# Substitutions in a minibinder against a Streptomyces DUF4440 protein

The starting design is a 70-residue minibinder with three helices, two of which lie against its target, a DUF4440 domain-containing protein from Streptomyces. All structures and binding outcomes described here are computed, not measured.

Target sequence: MFGTPAQEAAVREAVADAGKYQSDPEHFLPLHTPDVEIVNFGGRRVAGREALGEAMRAALASPLAEVATTVEITGVRFPREGVAVVAAVKRVHDARKEPDGGGPALPATSGQLTYLLVEGADGAWRISLAQTTPTTF

Starting design: SELERYTRRSYMAAENLFWSDPEEGERIMEEIRRILEELRRKLGRVKEGRRLIRFLEEVIESYEEKLRER

Predicted complex (target, then binder):
Amino acid sequence: MFGTPAQEAAVREAVADAGKYQSDPEHFLPLHTPDVEIVNFGGRRVAGREALGEAMRAALASPLAEVATTVEITGVRFPREGVAVVAAVKRVHDARKEPDGGGPALPATSGQLTYLLVEGADGAWRISLAQTTPTTF
Amino acid sequence: SELERYTRRSYMAAENLFWSDPEEGERIMEEIRRILEELRRKLGRVKEGRRLIRFLEEVIESYEEKLRER
């Protein structure tokens, strides 16, 4: 039997951890399979956990470090044993403090995020694919 | 809104810059400079526009520093 409550909880925890460690490559990268592929918000693809780490570290050394994301899971499916598909809403927002005390922060942008996770031989669920389609309206 | 569209374009371009190879990065830098020119004209008097302009200016500086480390 697959898609048990325990498996769903583990998948939800893996996704929550990815959000929690979005600025911490040491803890973020092990949440992914070695051959993970990520299509970012802008439509660029990174293939492999090593390349993901390189892109992540470059972004974190830039003003993108002050752009935060939140992820709200809207559904979890198990199409077959050892495979989970997670639907989520991803929001990208300005985490910078407003130095002049003026008006509202930049508006958030959002998108539909799909994760595919696989269960490893060690029982851990890891992200193997992530893709966000930006909401254009 | 115009601000929402520029914010999305700016975040997407910035992220793509750091995910690109050097040849593609140069093309994306030209796109970012075009966004900046439009922002300065259209939203330079609005606090949110200036906030976005500063973000992109810092992105350019960060990328150019990365290139100088070669």
């Amino acid at each position: 039997m697959f898609g048990t409550p325990a498996q769903e909880a583990a998948v939800r925890e893996a996704v929550a951890d990815a959000g929690k460690y979005q600025s911490d490559p040491e803890h973020f990268l092990p949440l992914h399979t070695p051959d993970v592929e990520i299509v970012n918000f802008g439509g660029r693809r990174v293939a492999g956990r090593e390349a993901l780490g390189e892109a992540m570290r470059a972004a974190l050394a830039s003003p993108l470090a002050e752009v935060a994301t939140t992820v709200e899971i809207t559904g979890v499916r198990f199409p077959r044993e050892g495979v989970a598909v997670v639907a989520a809403v991803k929001r990208v927002h300005d985490a910078r403090k407003e130095p002049d005390g003026g008006g509202p922060a930049l508006p958030a942008t959002s998108g539909q995020l799909t994760y595919l996770l696989v269960e490893g031989a060690d029982g851990a669920w890891r992200i193997s694919l992530a893709q966000t389609t930006p909401t254009t309206f | 809104s115009e601000l929402e569209r520029y914010t999305r374009r700016s975040y997407m371009a910035a992220e793509n810059l750091f995910w690109s190879d050097p040849e593609e990065g140069e093309r994306i830098m030209e796109e970012i400079r075009r966004i900046l020119e439009e922002l300065r004209r259209k939203l330079g008097r609005v606090k949110e526009g200036r906030r976005l302009i500063r973000f992109l200016e810092e992105v350019i500086e960060s990328y150019e520093e990365k290139l100088r480390e070669r």

Binder helix 1 runs from target P107, past F41 and L64, to a patch around V46 and A55. Helix 3 covers target P63 and reaches the loop from R96 to L106, while helix 2 supplies a salt bridge to target R44.

Each trial alters the working design, the best-scoring sequence so far. Substituted positions always belong to the binder, and target residues are identified as such.

## Trial 1: E to D at position 4, R to H at 8, R to K at 51

E4 rests on target P107 and R8 on target T136, while R51 forms salt bridges with target D94 and E98. The variant scores below the working design. D4 retains its contact and H8 shifts to target P134. K51 keeps only the bridge to target D94, a plausible cost that cannot be separated from the other changes.

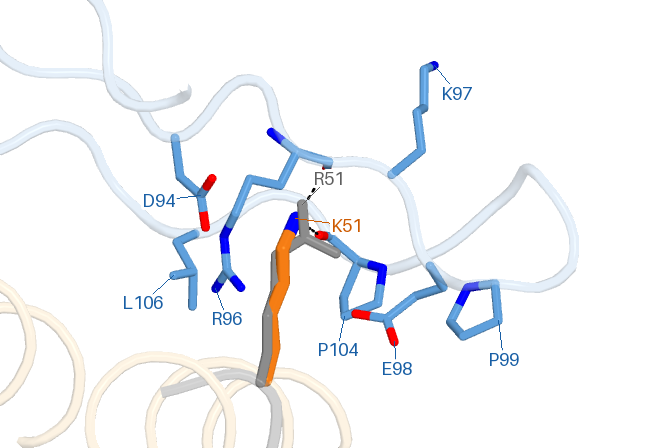
R to K at position 51 near target D94, R96 and E98, with the old side chain gray, the new one orange and target residues blue. Here and below, any dashes link polar atoms that lie close in one sampled model; a bond that most other predictions lack is treated as absent in the text.

## Trial 2: L to A at position 3

L3 lies against target P107. Shortening it to alanine is predicted to destabilize the complex. A3 makes no lasting contact, and binder R51 loses its hydrogen bonds to target R96, suggesting that leucine helps seat the binder along this loop.

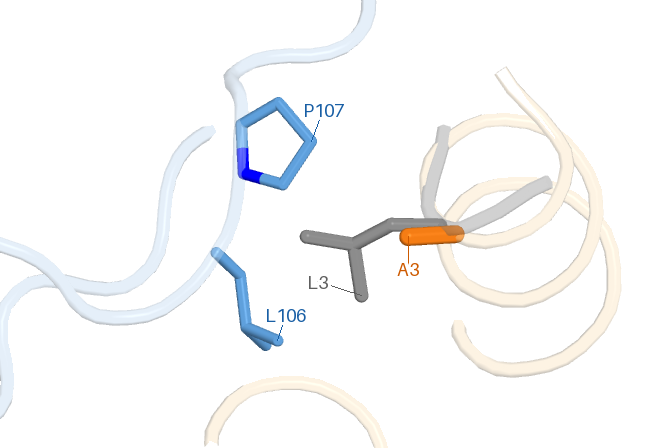
L to A at position 3, beside target L106 and P107.

## Trial 3: T to S at position 7, M to E at 12, W to Y at 19

T7 only grazes the target, M12 covers target F41, G42 and P134, and W19 spans target I38, N40, R44, V46 and A55. This combination scores far below the working design. S7 hydrogen-bonds to the target P107 backbone, but E12 loses target P134 and Y19 retains only target V46 and A55. Both a smaller ring and a charge on a nonpolar surface could contribute.

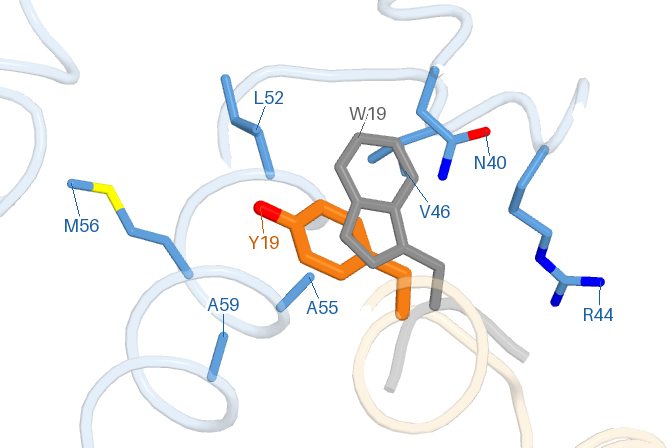
W to Y at position 19, with target N40, R44, V46 and A55.

## Trial 4: T to D at position 7, E to D at 24, L to F at 52

T7 sits near target P107, E24 pairs with target R44, and binder L52 meets target L106. Strong destabilization of the complex is predicted. D24 and F52 keep those partners, but binder L3 loses target P107 and binder F55 loses target V67. An unpaired carboxylate at D7 or the bulk of F52 may disturb nearby packing.

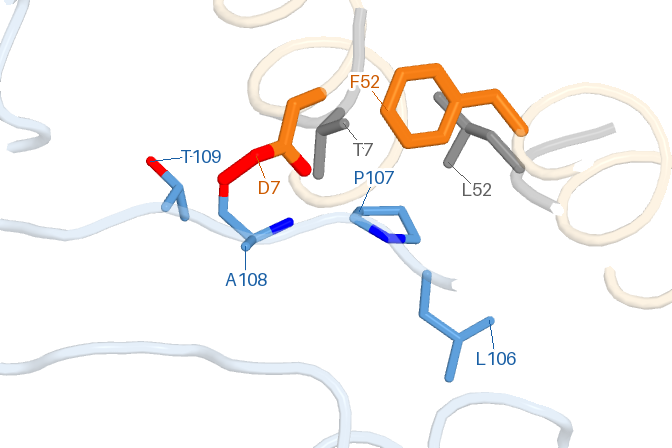
T to D at position 7 and L to F at 52, along target L106 to T109.

## Trial 5: N to W at position 16, W to L at 19, S to V at 62

N16 hydrogen-bonds to target N40 and G42, W19 covers the adjoining patch, and binder S62 touches target S62. The result scores below the working design. W16 loses the bond to target N40, V62 moves to target P63, and L19 reaches only target R44 and A55. Tryptophan at 16 apparently cannot replace the coverage given up at 19.

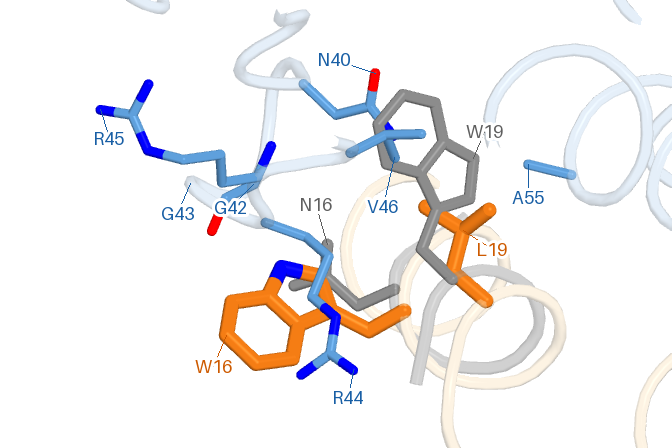
W to L at position 19 and N to W at 16, with target N40, G42, R44 and A55.

## Trial 6: R to P at position 8, M to E at 12, N to S at 16

R8, M12 and N16 contact the target around T136, F41 and N40, respectively. Replacing them is predicted to destabilize the complex greatly, and the binder cannot be placed reliably. Proline may disrupt helix 1, although the individual effects are unresolved.

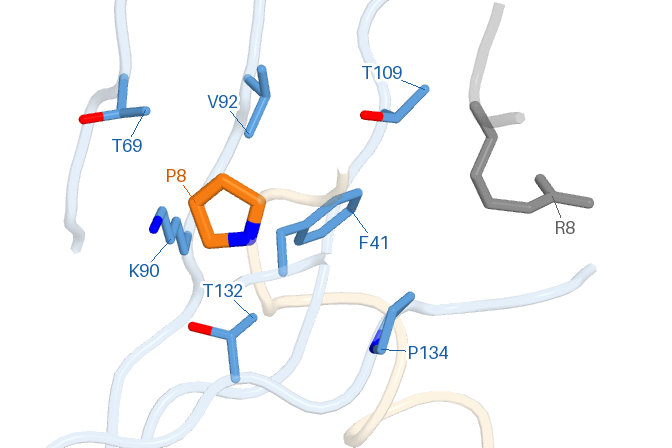
R to P at position 8, overlaid on the earlier design's pose near target F41, T109 and P134.

## Trial 7: Y to K at position 11, A to K at 14, E to M at 24

Y11 sits on target V67 and V92, A14 on target L64, and E24 pairs with target R44. The variant scores far below the working design, with no dependable binding geometry. Putting charges against nonpolar residues while removing a salt bridge is a likely cause.

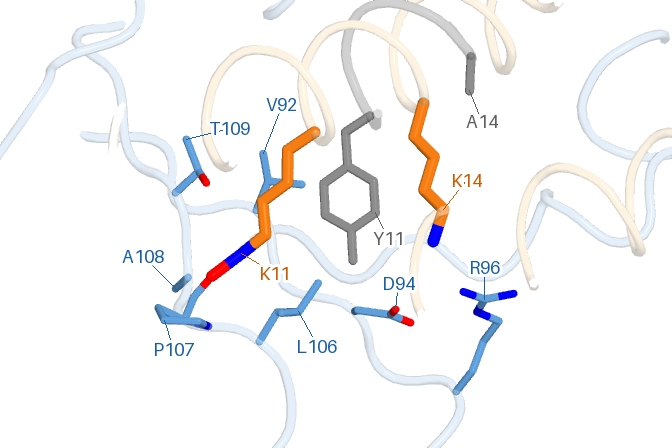
Y to K at position 11 and A to K at 14, with target V92, D94 and L106.

## Trial 8: R to N at position 51

Besides bridging to target D94 and E98, R51 hydrogen-bonds to the target R96 backbone. Asparagine is predicted to destabilize the complex. N51 settles on target P104 and A105 and forms no salt bridge, so arginine's reach and charge probably matter.

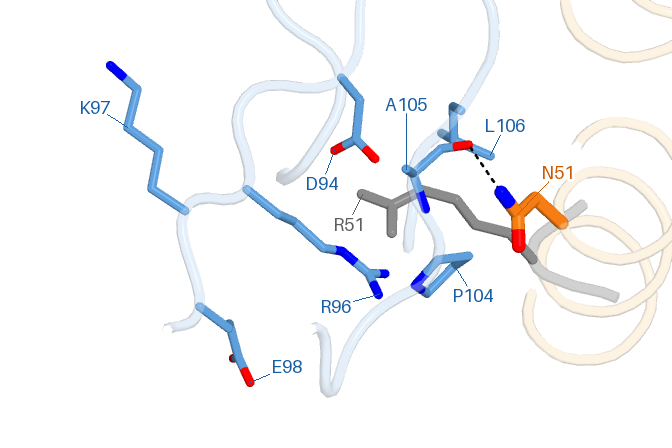
R to N at position 51, among target D94, E98, P104 and A105.

## Trial 9: N to M at position 16, R to N at 54, V to I at 59

N16 bonds to target N40 and G42, R54 brushes target P99, and V59 rests on target P63. Together the substitutions score below the working design. I59 preserves its contact and N54 stays peripheral, but M16 makes neither hydrogen bond, which may account for the decline.

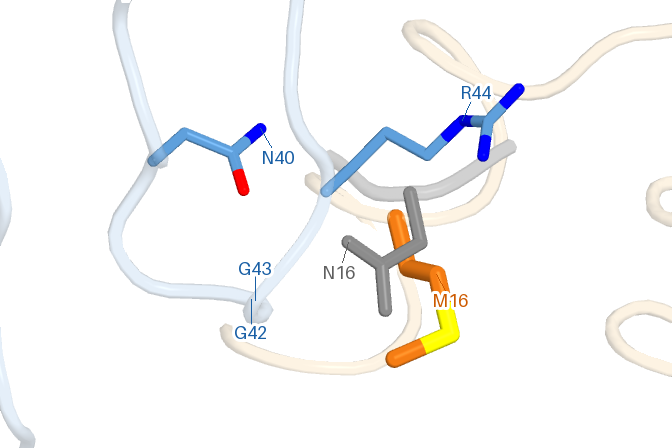
N to M at position 16, facing target N40, G42 and R44.

## Trial 10: Y to F at position 11, N to D at 16, F to Y at 55

Y11 contacts target V67 and V92, N16 bonds to the target G42 backbone, and F55 lies among target P63, L64, V67 and R96. The variant scores far below the working design. Its placement is too uncertain for contacts to explain why, though aspartate lacks asparagine's side-chain hydrogen-bond donor.

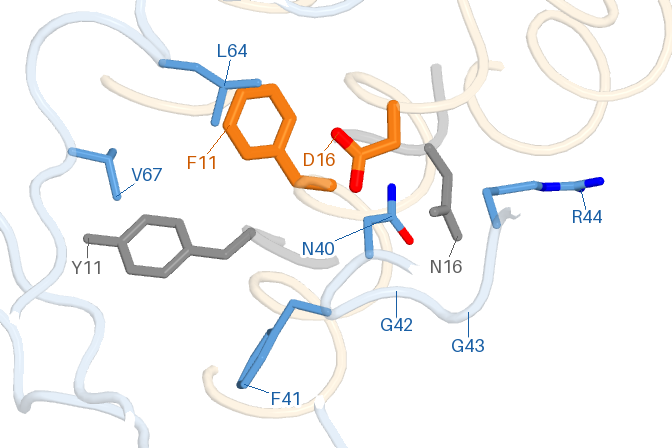
N to D at position 16 and Y to F at 11, overlaid on the earlier pose near target N40, G42 and V67.

## Trial 11: K to L at position 47, E to Y at 48, R to F at 51

K47 skims target D100, E48 touches target P104, and R51 pairs with target D94 and E98. These substitutions are predicted to destabilize the complex severely, leaving no trustworthy pose. Large uncharged side chains may be a poor match for this acidic stretch.

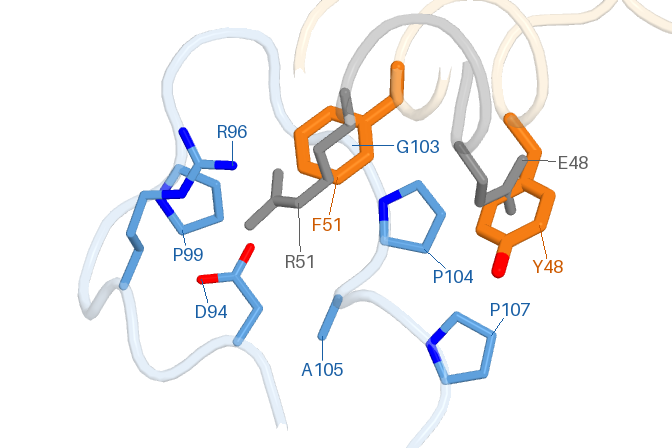
R to F at position 51 and E to Y at 48, with target D94, R96 and P104.

## Trial 12: T to M at position 7, V to Y at 59, K to W at 66

V59 meets target P63, while T7 and K66 make only glancing contact near target P107 and A58. The variant falls far below the working design in score and has no well-defined placement. Every replacement is larger, so crowding is possible, but no contacts confirm it.

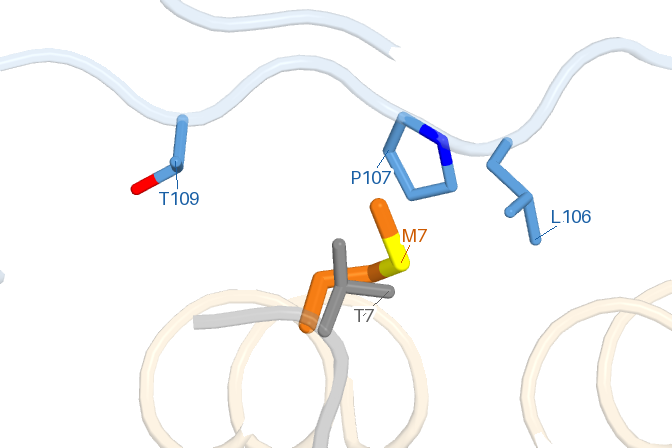
T to M at position 7, beside target L106, P107 and T109.

## Trial 13: R to M at position 8, E to M at 15, I to T at 28

R8 touches target T136, E15 lies on target N40, and I28 scarcely reaches target R44. The combination scores above the working design and replaces it. M8 spreads across target F41, T109, P134 and T136, M15 meets target F41 and L64, and T28 has no persistent contact. Flexible nonpolar chains around target F41 probably help, although no substitution is tested alone.

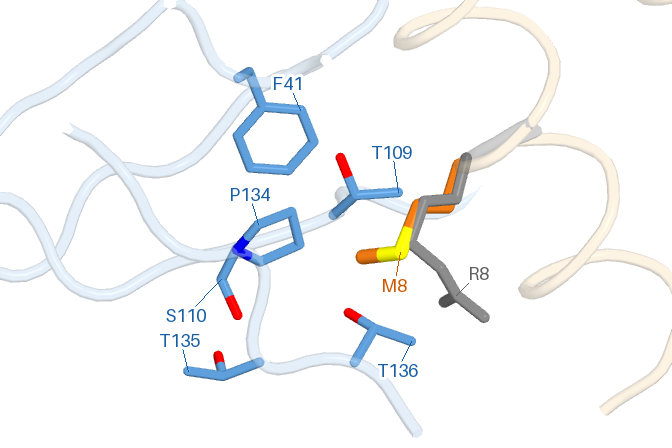
R to M at position 8, among target F41, T109, P134 and T136.

## Trial 14: N to S at position 16

N16 now hydrogen-bonds to target N40 and the backbone of target G42 and R44. Serine is predicted to stabilize the complex and is carried forward. S16 stays against target G42 and bonds to target R44, while binder M15 gains a backbone hydrogen bond to target N40. A small polar residue may let the helix settle more closely. Its presence in trial 6 suggests that the accompanying substitutions, or the earlier background, caused that loss.

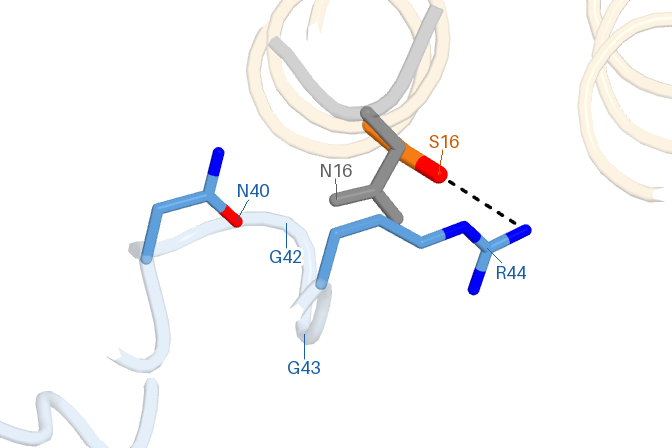
N to S at position 16, facing target N40, G42 and R44.

## Trial 15: E to P at position 4, F to M at 18, K to G at 66

E4 contacts target P107 and F137, F18 covers target A59, S62 and L64, and K66 grazes target A58. Marked destabilization is predicted, and the pose is unreliable. Proline and glycine both tend to weaken helices, which could compound the loss of the aromatic ring.

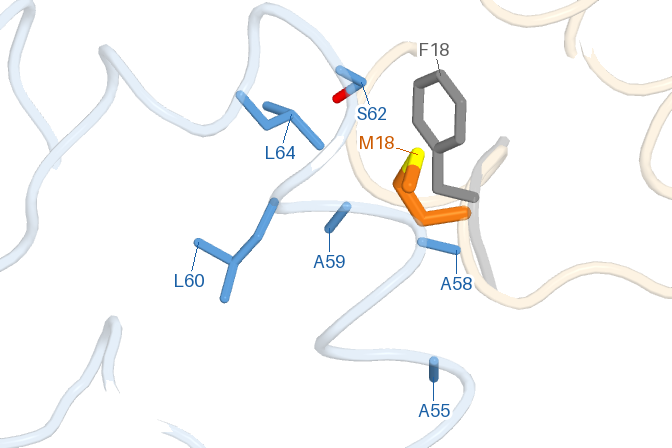
F to M at position 18, overlaid on the earlier pose near target A59, S62 and L64.

## Trial 16: F to Y at position 55

F55 sits against target P63 and V67. With tyrosine there, the binder scores far below the working design. Y55 keeps both contacts and hydrogen-bonds to the target P63 backbone, but binder M8, R51 and E58 lose packing against target F137, R96 and P63, respectively. Accommodating the hydroxyl may cost more than its bond returns.

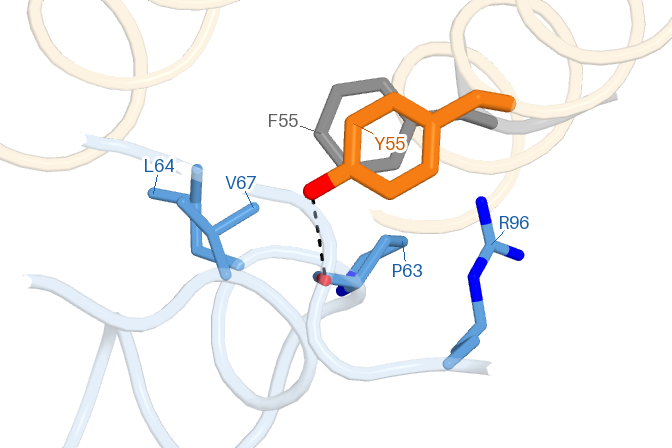
F to Y at position 55, with target P63, L64, V67 and R96.

## Trial 17: E to W at position 4, T to A at 7, E to N at 48

E4 touches target P107 and F137, T7 meets target T109, and E48 brushes target A105 and L106. The changes are predicted to destabilize the complex. W4 adds contacts with target A108, T109 and T136, and N48 rests on target L106, but A7 hardly reaches target T109. Binder R5 and M8 also lose target F137. These mixed changes do not clearly explain the outcome.

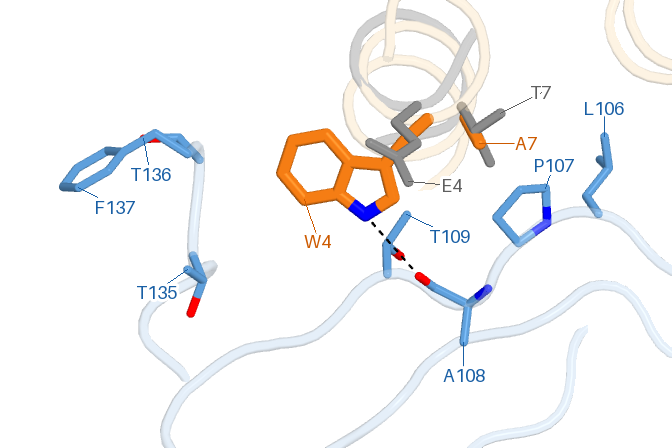
E to W at position 4 and T to A at 7, near target P107, T109 and F137.

## Trial 18: E to R at position 4, R to F at 5, M to I at 12

E4 and R5 both touch target F137, and M12 covers target F41 and P134. This variant scores below the working design. R4 keeps only target P107, F5 stays on target F137, and I12 adds target G42. Packing lost at binder T7, S16 and R51 may outweigh that gain.

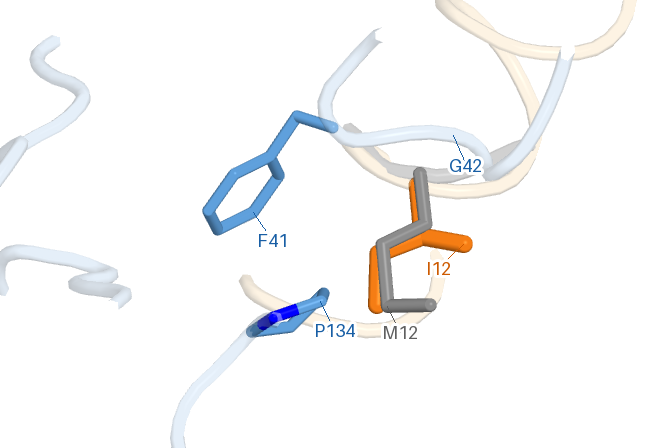
M to I at position 12, against target F41, G42 and P134.

## Trial 19: E to L at position 4, P to D at 22, S to A at 62

E4 lies on target P107 and F137, P22 has no regular target partner, and binder S62 meets target S62. The substitutions are predicted to stabilize the complex, and all are retained. L4 keeps target P107, A62 keeps target S62, D22 remains outside the interface, and binder K66 gains target A58. Contacts with target F137 disappear, so the benefit may instead reflect nonpolar, helix-favoring residues at 4 and 62.

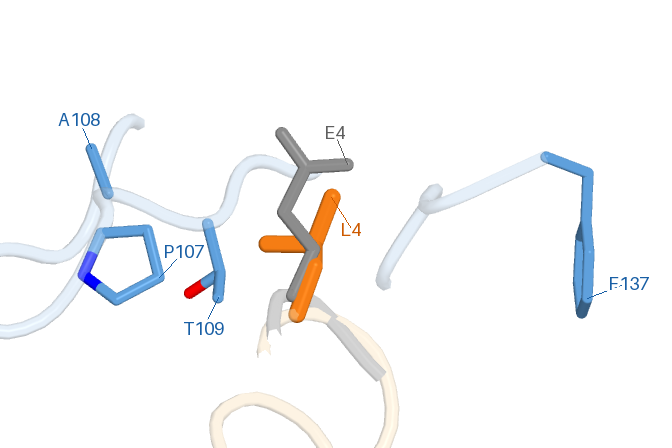
E to L at position 4, near target P107, T109 and F137.

## The final design and what the predictions favor

The design from trial 19 is the best overall, scoring far above the start with a confidently predicted interface. It carries M8, M15 and T28 from trial 13, S16 from trial 14, and L4, D22 and A62 from trial 19.

Final design: SELLRYTMRSYMAAMSLFWSDDEEGERTMEEIRRILEELRRKLGRVKEGRRLIRFLEEVIEAYEEKLRER

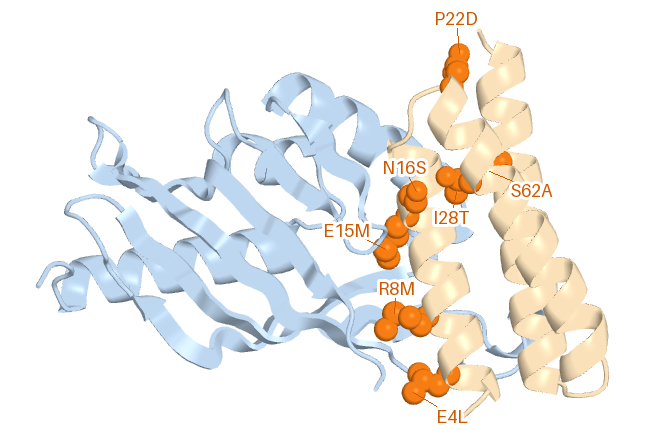
The final complex, with the target pale blue, the binder pale orange and side chains that differ from the start as orange spheres.

The predictions favor a largely nonpolar face on helix 1. Leucines at 3 and 4 meet target P107, methionines at 8, 12 and 15 surround target F41, and aromatic residues at 11, 18 and 19 cover the target surfaces around V67, L64 and V46. Of these, only position 3 is tested alone. Within this face, position 16 favors a small, neutral hydrogen-bonding residue beside target G42 and R44, while binder E24 maintains a salt bridge to the latter.

On helix 3, the predictions favor arginine at 51, reaching target D94, and phenylalanine at 55, against target P63 and V67. Single substitutions argue against alanine at 3, asparagine at 51 and especially tyrosine at 55. Combined substitutions argue, less specifically, against helical prolines, charges at 11, 12 or 14, a smaller residue at 19, and bulky residues at 16. An added contact or hydrogen bond does not by itself ensure better predicted binding.